# Designing a nanobody against a phosphohistidine phosphatase

How can a binder cover exposed aromatic rings while also accommodating the charged side chains around them? That is the problem posed by this site on a phosphohistidine phosphatase from Pseudomonadota, where phenylalanines lie among glutamates and basic residues.

Target sequence: MKRLTLLRHAKSSWGQPGLADHDRPLNQRGQHDAPLMARRLVTHDVRPSLIVTSSAKRARQTAKLLAREIGYPIEFMHTEKSLYLADPTTILEVIETQEDAFSDIIICCHNPGITDLANQLSGLAIDNVPTCGMVIITTDTDHWSEIASSARSFIGFDYPKKTQ

Starting nanobody: DVQLVESGGGLVQPGGSLRLSCAASGFNLDDYIMSWFRQAPGKEREFIGAIAWSSGTTYYADSEKGRFTISRDNSKNTLYLQMNSLRPEDTAVYYCAARPAGSESRLRRANYWGQGTLVTVSS

Here is the predicted structure of the unmutated complex.
């Protein structure tokens, strides 16, 4: 059995003129939401053996805050440049090439690609995965390369404002 | 040539202890994360835990909660797995693995695997 968590980066800042999109940091809301959602992730029994993040600063910061909260050392995170603003096909290719022995993986990246892929893998019609939102899916395949052609179970869709 | 060679497997009684070794050669471990995995008969390979070689920082799968300890000896380029309170369900082939730490460009380089060492827990 394998578990996949698709995580959209937390809320970012637009306030600095001259910064490239790639380099925009989290805002105060995003800095608050990431540890909150890390604690919620634990309630879903997610214990990642691997965290993979887009190279964008807002994604790396989200993953770093999440990792610190759940006790995952930041040295163990993978940064994957191809996840920056990736479409769902590219996100899926990254998942499919992961080492099969990592059975619990978190992918931190961007919309609309992450919403589109979550719907493709779950069969749901989620309108939008909000910032710091997560979609959790399990599969019984032995190989990440087979995730799209294998049976999958939707486990949960959670996000900062869902508690109400 | 990069090599990872596991040793120390064997037959052990339930409740016993065993220390596995993984000798590494052919590369500088400072830039690597070293990990232990196992594969029980008829099951997929599962992650046990890892150590970042340069810092010594460890991380464990939740299921092994305090029975297993990962360490390293930098002077011998050797990774260890200390297993205590062994149970029949710990019977598996145990593998060490190396993957590059850090940057995205290094994550596309080859991961290395040992050949495995068999641990059998039985009375």
């Amino acid at each position: 059995m394998k578990r996949l968590t698709l995580l959209r980066h937390a809320k970012s800042s637009w306030g600095q003129p001259g910064l490239a999109d790639h380099d925009r940091p989290l805002n105060q809301r995003g800095q608050h939401d990431a540890p909150l959602m890390a604690r919620r992730l634990v309630t879903h029994d997610v214990r990642p053996s691997l965290i993979v993040t887009s190279s964008a600063k807002r994604a790396r910061q989200t993953a770093k805050l999440l990792a610190r909260e759940i006790g995952y050392p930041i040295e163990f995170m993978h940064t994957e440049k191809s996840l920056y603003l990736a479409d769902p096909t590219t996100i899926l290719e990254v998942i499919e090439t992961q080492e099969d022995a990592f059975s619990d993986i978190i992918i931190c990246c961007h919309n609309p690609g992450i919403t589109d892929l979550a719907n493709q893998l779950s069969g749901l019609a989620i309108d939008n995965v909000p910032t710091c939102g997560m979609v959790i899916i399990t599969t019984d395949t032995d190989h990440w390369s087979e995730i799209a052609s294998s049976a999958r179970s939707f486990i949960g869709f959670d996000y900062p404002k869902k508690t109400q | 040539d990069v090599q990872l060679v596991e040793s120390g497997g064997g037959l052990v009684q339930p409740g016993g202890s065993l220390r596995l070794s993984c000798a590494a050669s052919g590369f500088n471990l400072d830039d690597y994360i070293m990990s232990w995995f196992r594969q029980a008969p008829g099951k997929e390979r599962e992650f046990i835990g890892a150590i970042a070689w340069s810092s010594g920082t460890t991380y464990y799968a939740d299921s092994e909660k305090g029975r297993f300890t990962i360490s390293r000896d930098n002077s011998k380029n050797t990774l260890y797995l200390q297993m205590n309170s062994l149970r029949p369900e710990d019977t598996a082939v145990y593998y060490c693995a190396a993957r590059p730490a850090g940057s995205e460009s290094r994550l596309r380089r080859a991961n290395y695997w040992g050949q495995g060492t068999l641990v059998t827990v039985s009375s």

Numbering is sequential along each chain and follows no antibody scheme. All structures and outcomes here are computed rather than measured, with each effect judged from a model of the interface.

Initially, the binder's Ile33, Ala50, Ala52 and Tyr59 surround target Phe76, while framework residues Phe37 and Phe47 cover target Phe102. Each design is built on, and compared with, the best so far, called the reference.

## CDR2 and the base of CDR3

A52S is predicted to be neutral and is not kept. This CDR2 residue trades contact with target Phe76 for contact with neighbouring Glu75, apparently an even exchange.

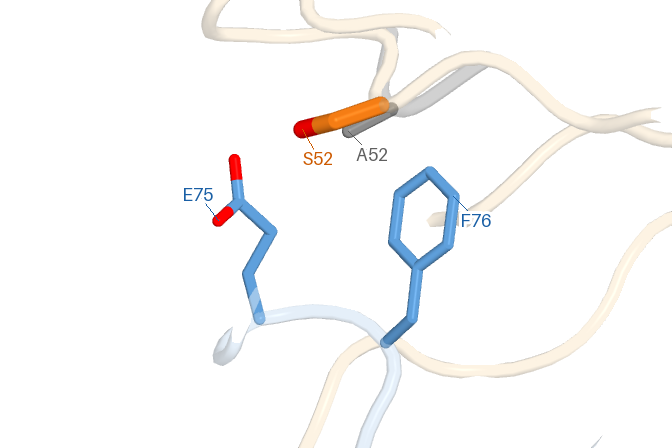
A52S is shown with the old side chain gray, the new one orange, and target Glu75 and Phe76 blue. Dashes in these pictures mark polar contacts in a single prediction; the text goes by what most predictions agree on, which may be fewer bonds.

Y59V with R99I comes out far behind in the prediction. In the reference, binder Tyr59 lies against target Gly71, Tyr72, Pro73 and Phe76 and hydrogen-bonds to the Pro48 backbone, while binder Arg99 bonds to the backbone of target Phe76. Neither replacement side chain can form such bonds, a plausible reason why the design cannot be placed reliably.

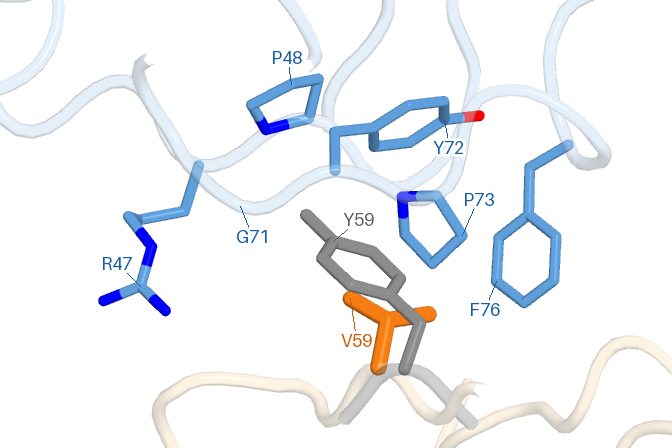
Y59V is shown with target Arg47, Pro48, Gly71, Tyr72, Pro73 and Phe76.

R99M, R106Y and R108K together are predicted to improve binding, and this design becomes the reference. Binder Met99 gives up the backbone bond but rests against target Glu99 and Phe102, and binder Tyr59 gains a hydrogen bond to target Arg47. The other two positions make no lasting contact, though their contributions cannot be separated out.

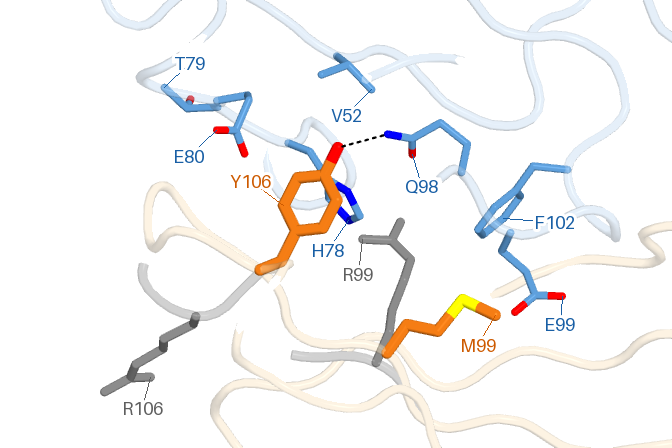
R99M and R106Y appear with target residues including His78, Thr79, Glu99 and Phe102.

N28T, G102R and Y106R leave the prediction essentially unchanged, so the reference stays. None of the new residues holds onto the target, which may explain the tolerance, although binder Ser103 picks up contact with target His78.

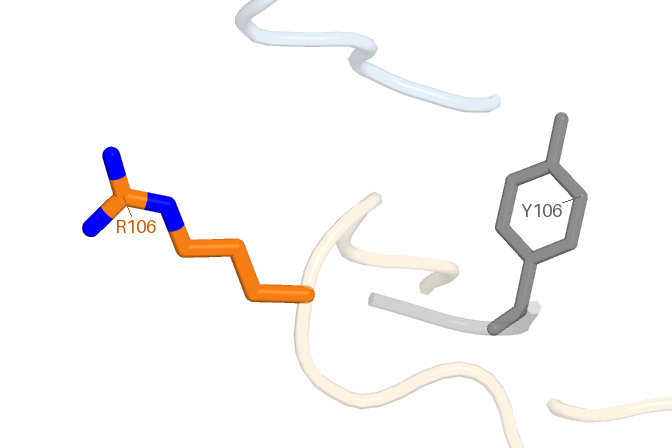
Y106R is shown with the old binder laid onto the new pose and no target residue near enough to draw.

## Around target Glu75 and Phe76

A50W with P100S is predicted to bind more weakly. Binder Trp50 keeps alanine's contact with target Phe76, reaches Phe102 and bonds to the Ser49 backbone. However, the backbone bond from binder position 100 to target His78 disappears, as does the bond from binder Tyr59 to target Arg47. New contacts need not repay those lost.

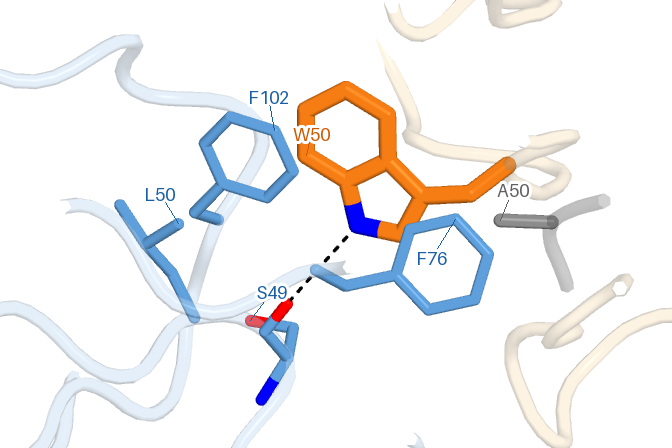
A50W is drawn with target Ser49, Leu50, Phe76 and Phe102.

I33V, S55V and L107R are together predicted to be strongly deleterious. Valine shortens the CDR1 side chain touching target Phe76, and at binder position 55 it removes the hydroxyl that bonds to target Glu75. Binder Leu107 has no stable contact to lose. With no dependable pose, the cause remains uncertain.

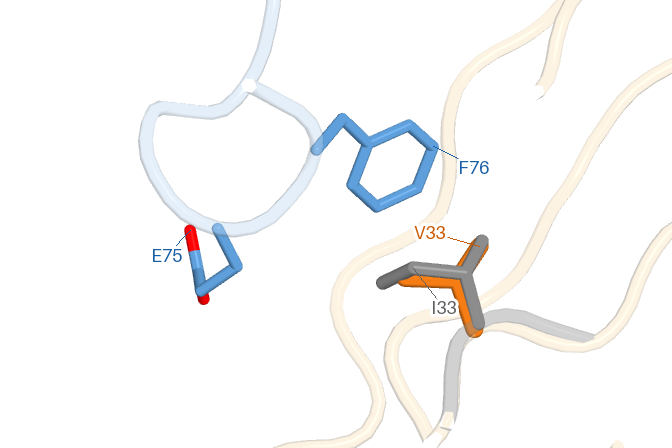
I33V is overlaid on the reference pose beside target Glu75 and Phe76.

S55N with N111D also falls far behind in the prediction. Binder Asn55 still bonds to target Glu75, so suspicion falls on binder Asp111, which introduces negative charge where asparagine grazes target Glu99. Repulsion is only an inference, and binder Tyr59 and Tyr60 also lose their hold on target Arg47.

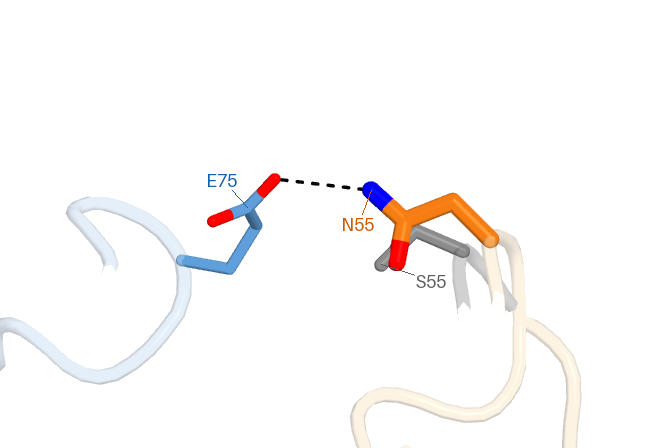
S55N is shown beside target Glu75.

S55G, M99R and Y106R are predicted to impair binding. Binder Gly55 loses the bond to target Glu75, while binder Arg99 exchanges methionine's packing for a bond to the backbone of target Phe76. Contacts from binder Ala52 to target Glu75 and binder Tyr59 to target Arg47 also vanish, so several losses may contribute.

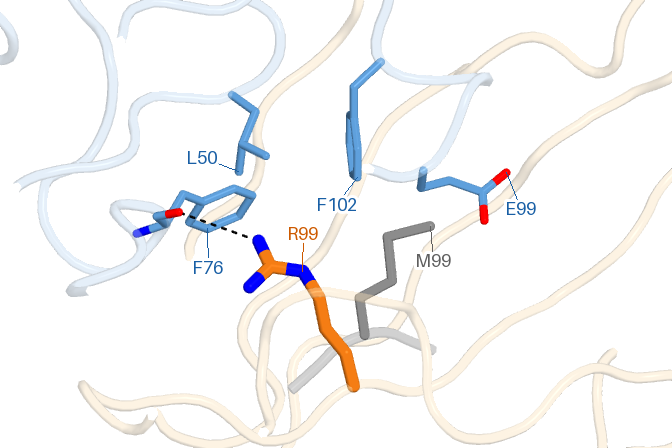
M99R appears with target Leu50, Phe76, Glu99 and Phe102.

## The target strand at Thr79 and its aromatic neighbours

S105T makes no appreciable difference to predicted binding and is dropped. This CDR3 position merely shifts from brushing target Glu80 to brushing Thr79, so the extra methyl seems to find little to cover.

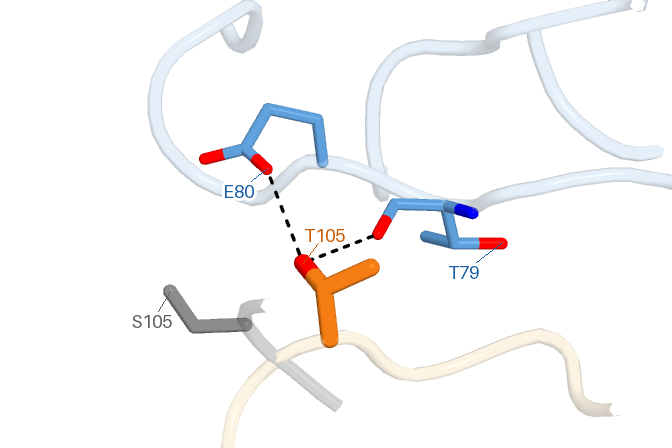
S105T is drawn with target Thr79 and Glu80.

With A52L, S55G and S103P, the design is predicted to bind much more weakly. All three alter existing contacts: binder Ala52 with target Glu75 and Phe76, binder Ser55 with target Glu75, and binder Ser103 with target Thr79. Glycine loosens a backbone and proline restricts it, so loop shapes may change, but no trustworthy pose is available to show this.

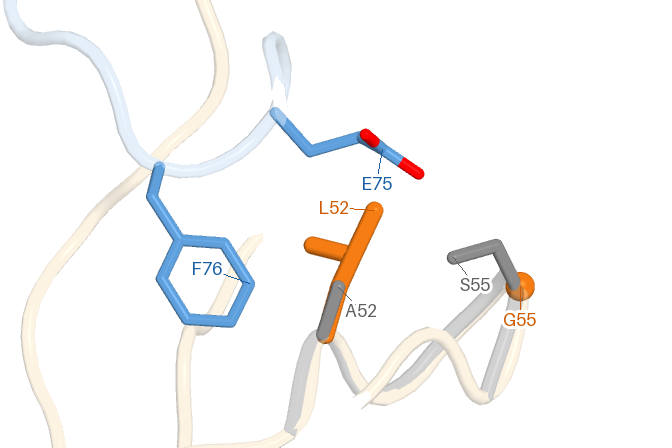
A52L and S55G are overlaid on the reference pose near target Glu75 and Phe76.

S103T with Y106R comes out level in the prediction, and the reference stands. The backbones of binder Thr103 and Ser105 gain bonds to target Thr79, which binder Arg106 only skims. Those gains may be offset by losing binder Tyr59's bond to target Arg47 and binder Trp113's contact with target Ala101.

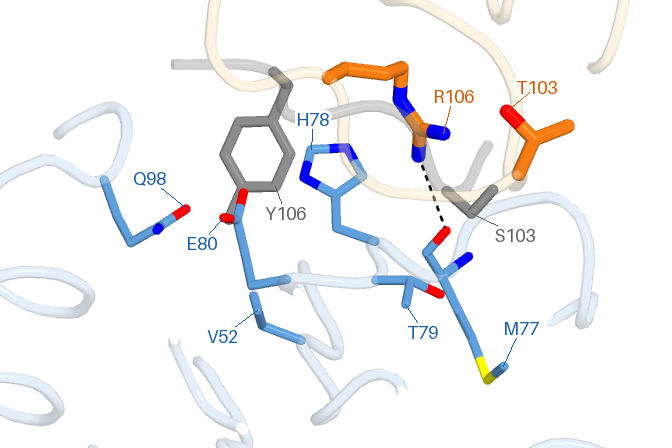
Y106R and S103T appear with target residues including Met77, His78, Thr79 and Glu80.

I33W with Y106N is predicted to be deleterious. Binder Trp33 touches target Phe102 as well as Phe76, and binder Asn106 makes only glancing contact around target Glu80. Binder Tyr59 no longer lies against target Arg47, suggesting that the bulky indole may disturb the fit nearby.

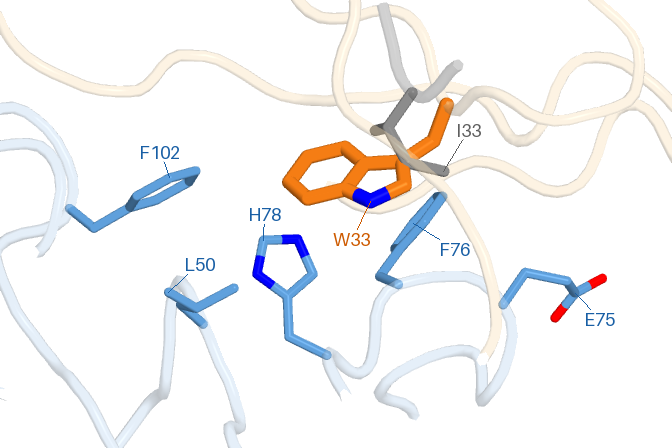
I33W is shown with target Leu50, Glu75, Phe76, His78 and Phe102.

## From target Glu99 across to His78 and Phe76

M99R with N111L comes out ahead in the prediction and becomes the reference. Binder Arg99 recovers its bond to the backbone of target Phe76, while binder Leu111 takes over methionine's packing against target Glu99 and Phe102. The likely advantage is having both interactions at once, which the earlier return to arginine lacks.

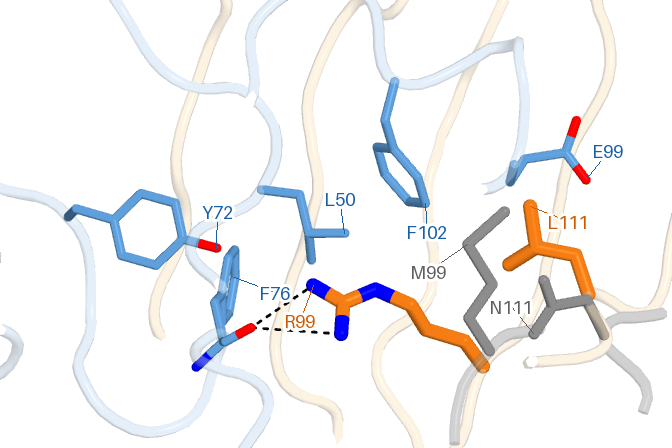
M99R and N111L are drawn with target Leu50, Tyr72, Phe76, Glu99 and Phe102.

S103Q with L111K is predicted to impair binding severely. Binder Gln103 gains a backbone bond to target His78, but binder Lys111 loses leucine's contacts with target Glu99 and Phe102. Both charges at position 111 now appear in designs that fall far behind, suggesting that nonpolar packing matters more here than complementing the glutamate.

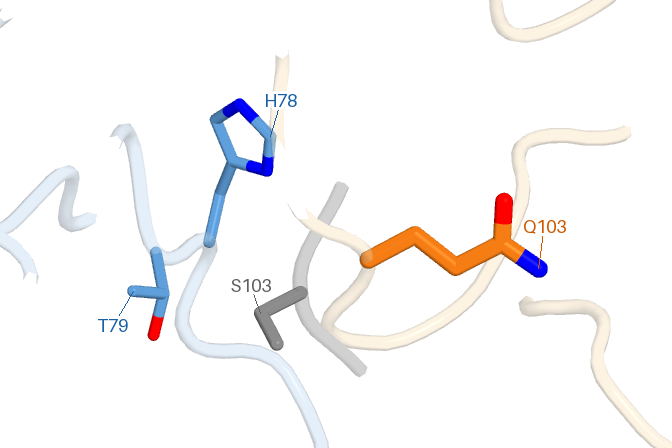
S103Q is shown beside target His78 and Thr79.

R109P alone is predicted to be beneficial and is carried forward. Binder Arg109 touches and hydrogen-bonds to target His78, whereas proline sits against both target His78 and Leu50. The backbone of binder Leu107 also gains bonds to target Glu80 and Gln98. The compact, rigid ring probably suits this nonpolar spot and helps position the loop.

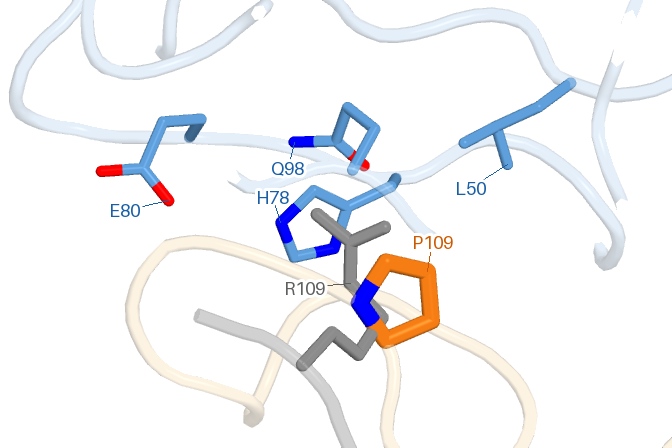
R109P appears with target Leu50, His78, Glu80 and Gln98.

A52L with A110L is predicted to bind more tightly, giving a new reference. Binder Ala52 by now touches only target Glu75, and leucine reaches Phe76 too, while binder Leu110 makes no persistent contact. Binder Ser103 gains bonds to target His78 and Thr79, although binder Ser55 loses its bond to target Glu75. Leucine evidently fits at position 52, so its earlier setback may reflect the accompanying mutations or the different reference.

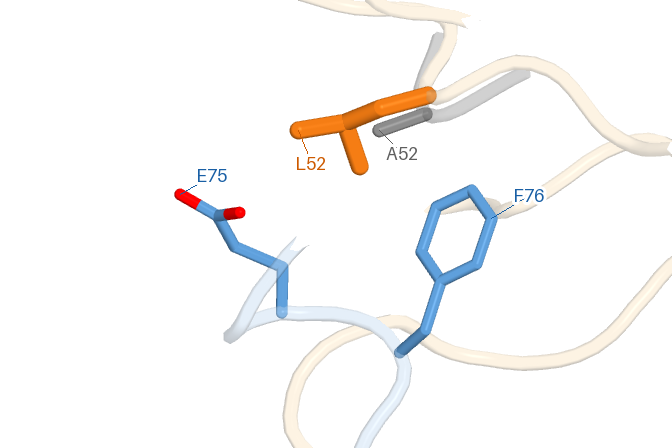
A52L is drawn with target Glu75 and Phe76.

P109D comes out behind in the prediction, so proline stays. Aspartate abandons the contacts with target Leu50 and His78. Binder Ser103 also releases target His78, and binder Gly102 loses its backbone bond to target Glu75, despite new packing by binder Leu107. This supports the inference that proline both covers the surface and organizes CDR3.

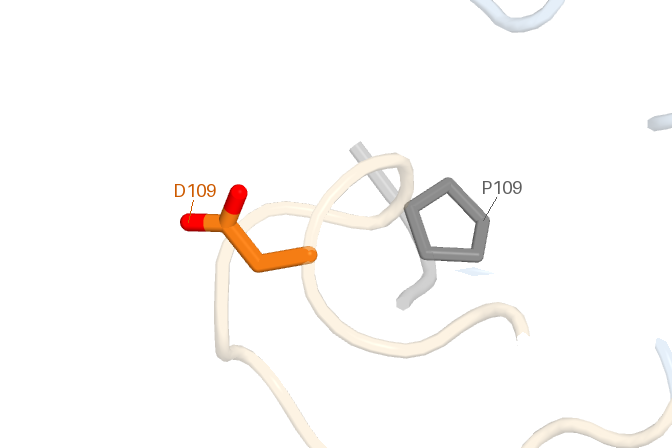
P109D is shown with the old binder laid onto the new pose and no target residue within drawing range.

## The whole interface

The best design is the one that adds A52L and A110L. It carries A52L, R106Y, R108K, R109P, A110L and N111L, has a confidently modelled interface, and comes out far ahead of the start in the prediction.

Final sequence: DVQLVESGGGLVQPGGSLRLSCAASGFNLDDYIMSWFRQAPGKEREFIGAILWSSGTTYYADSEKGRFTISRDNSKNTLYLQMNSLRPEDTAVYYCAARPAGSESYLKPLLYWGQGTLVTVSS

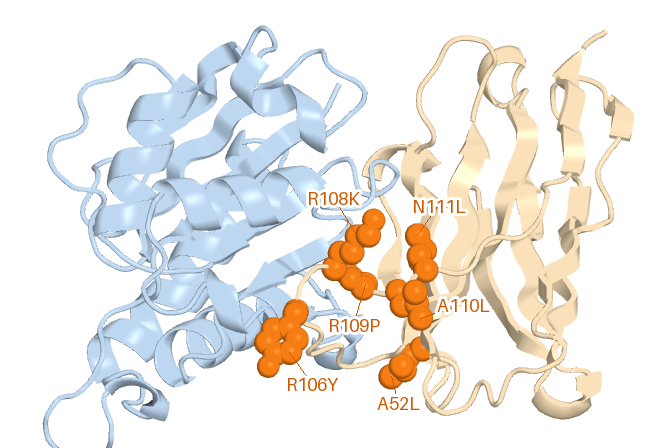
The final complex shows the target in pale blue, the binder in pale orange and the side chains that differ from the start as orange spheres.

The predictions favor nonpolar cover for both target phenylalanines: binder Ile33, Ala50, Leu52 and Tyr59 around target Phe76, and binder Phe37 and Leu111 against target Phe102. Proline at binder position 109, facing target Leu50 and His78, has the clearest support because single mutations isolate it.

Around this core, they favor polar groups with defined partners. Binder Tyr59 and Arg99 bond to the target backbone, binder Ser103 and the Leu107 backbone engage the target strand from His78 to Glu80, and framework Glu44 and Asp62, neither of them varied, pair with target Lys2 and Arg47. Binder positions 105 and 106 appear tolerant.

The predictions argue against aspartate at binder position 109. Less certainly, since the mutations come in combinations, they also disfavor charge at 111, tryptophan at 33 or 50, replacing Ser55, and trading Tyr59 and Arg99 together for branched aliphatic side chains.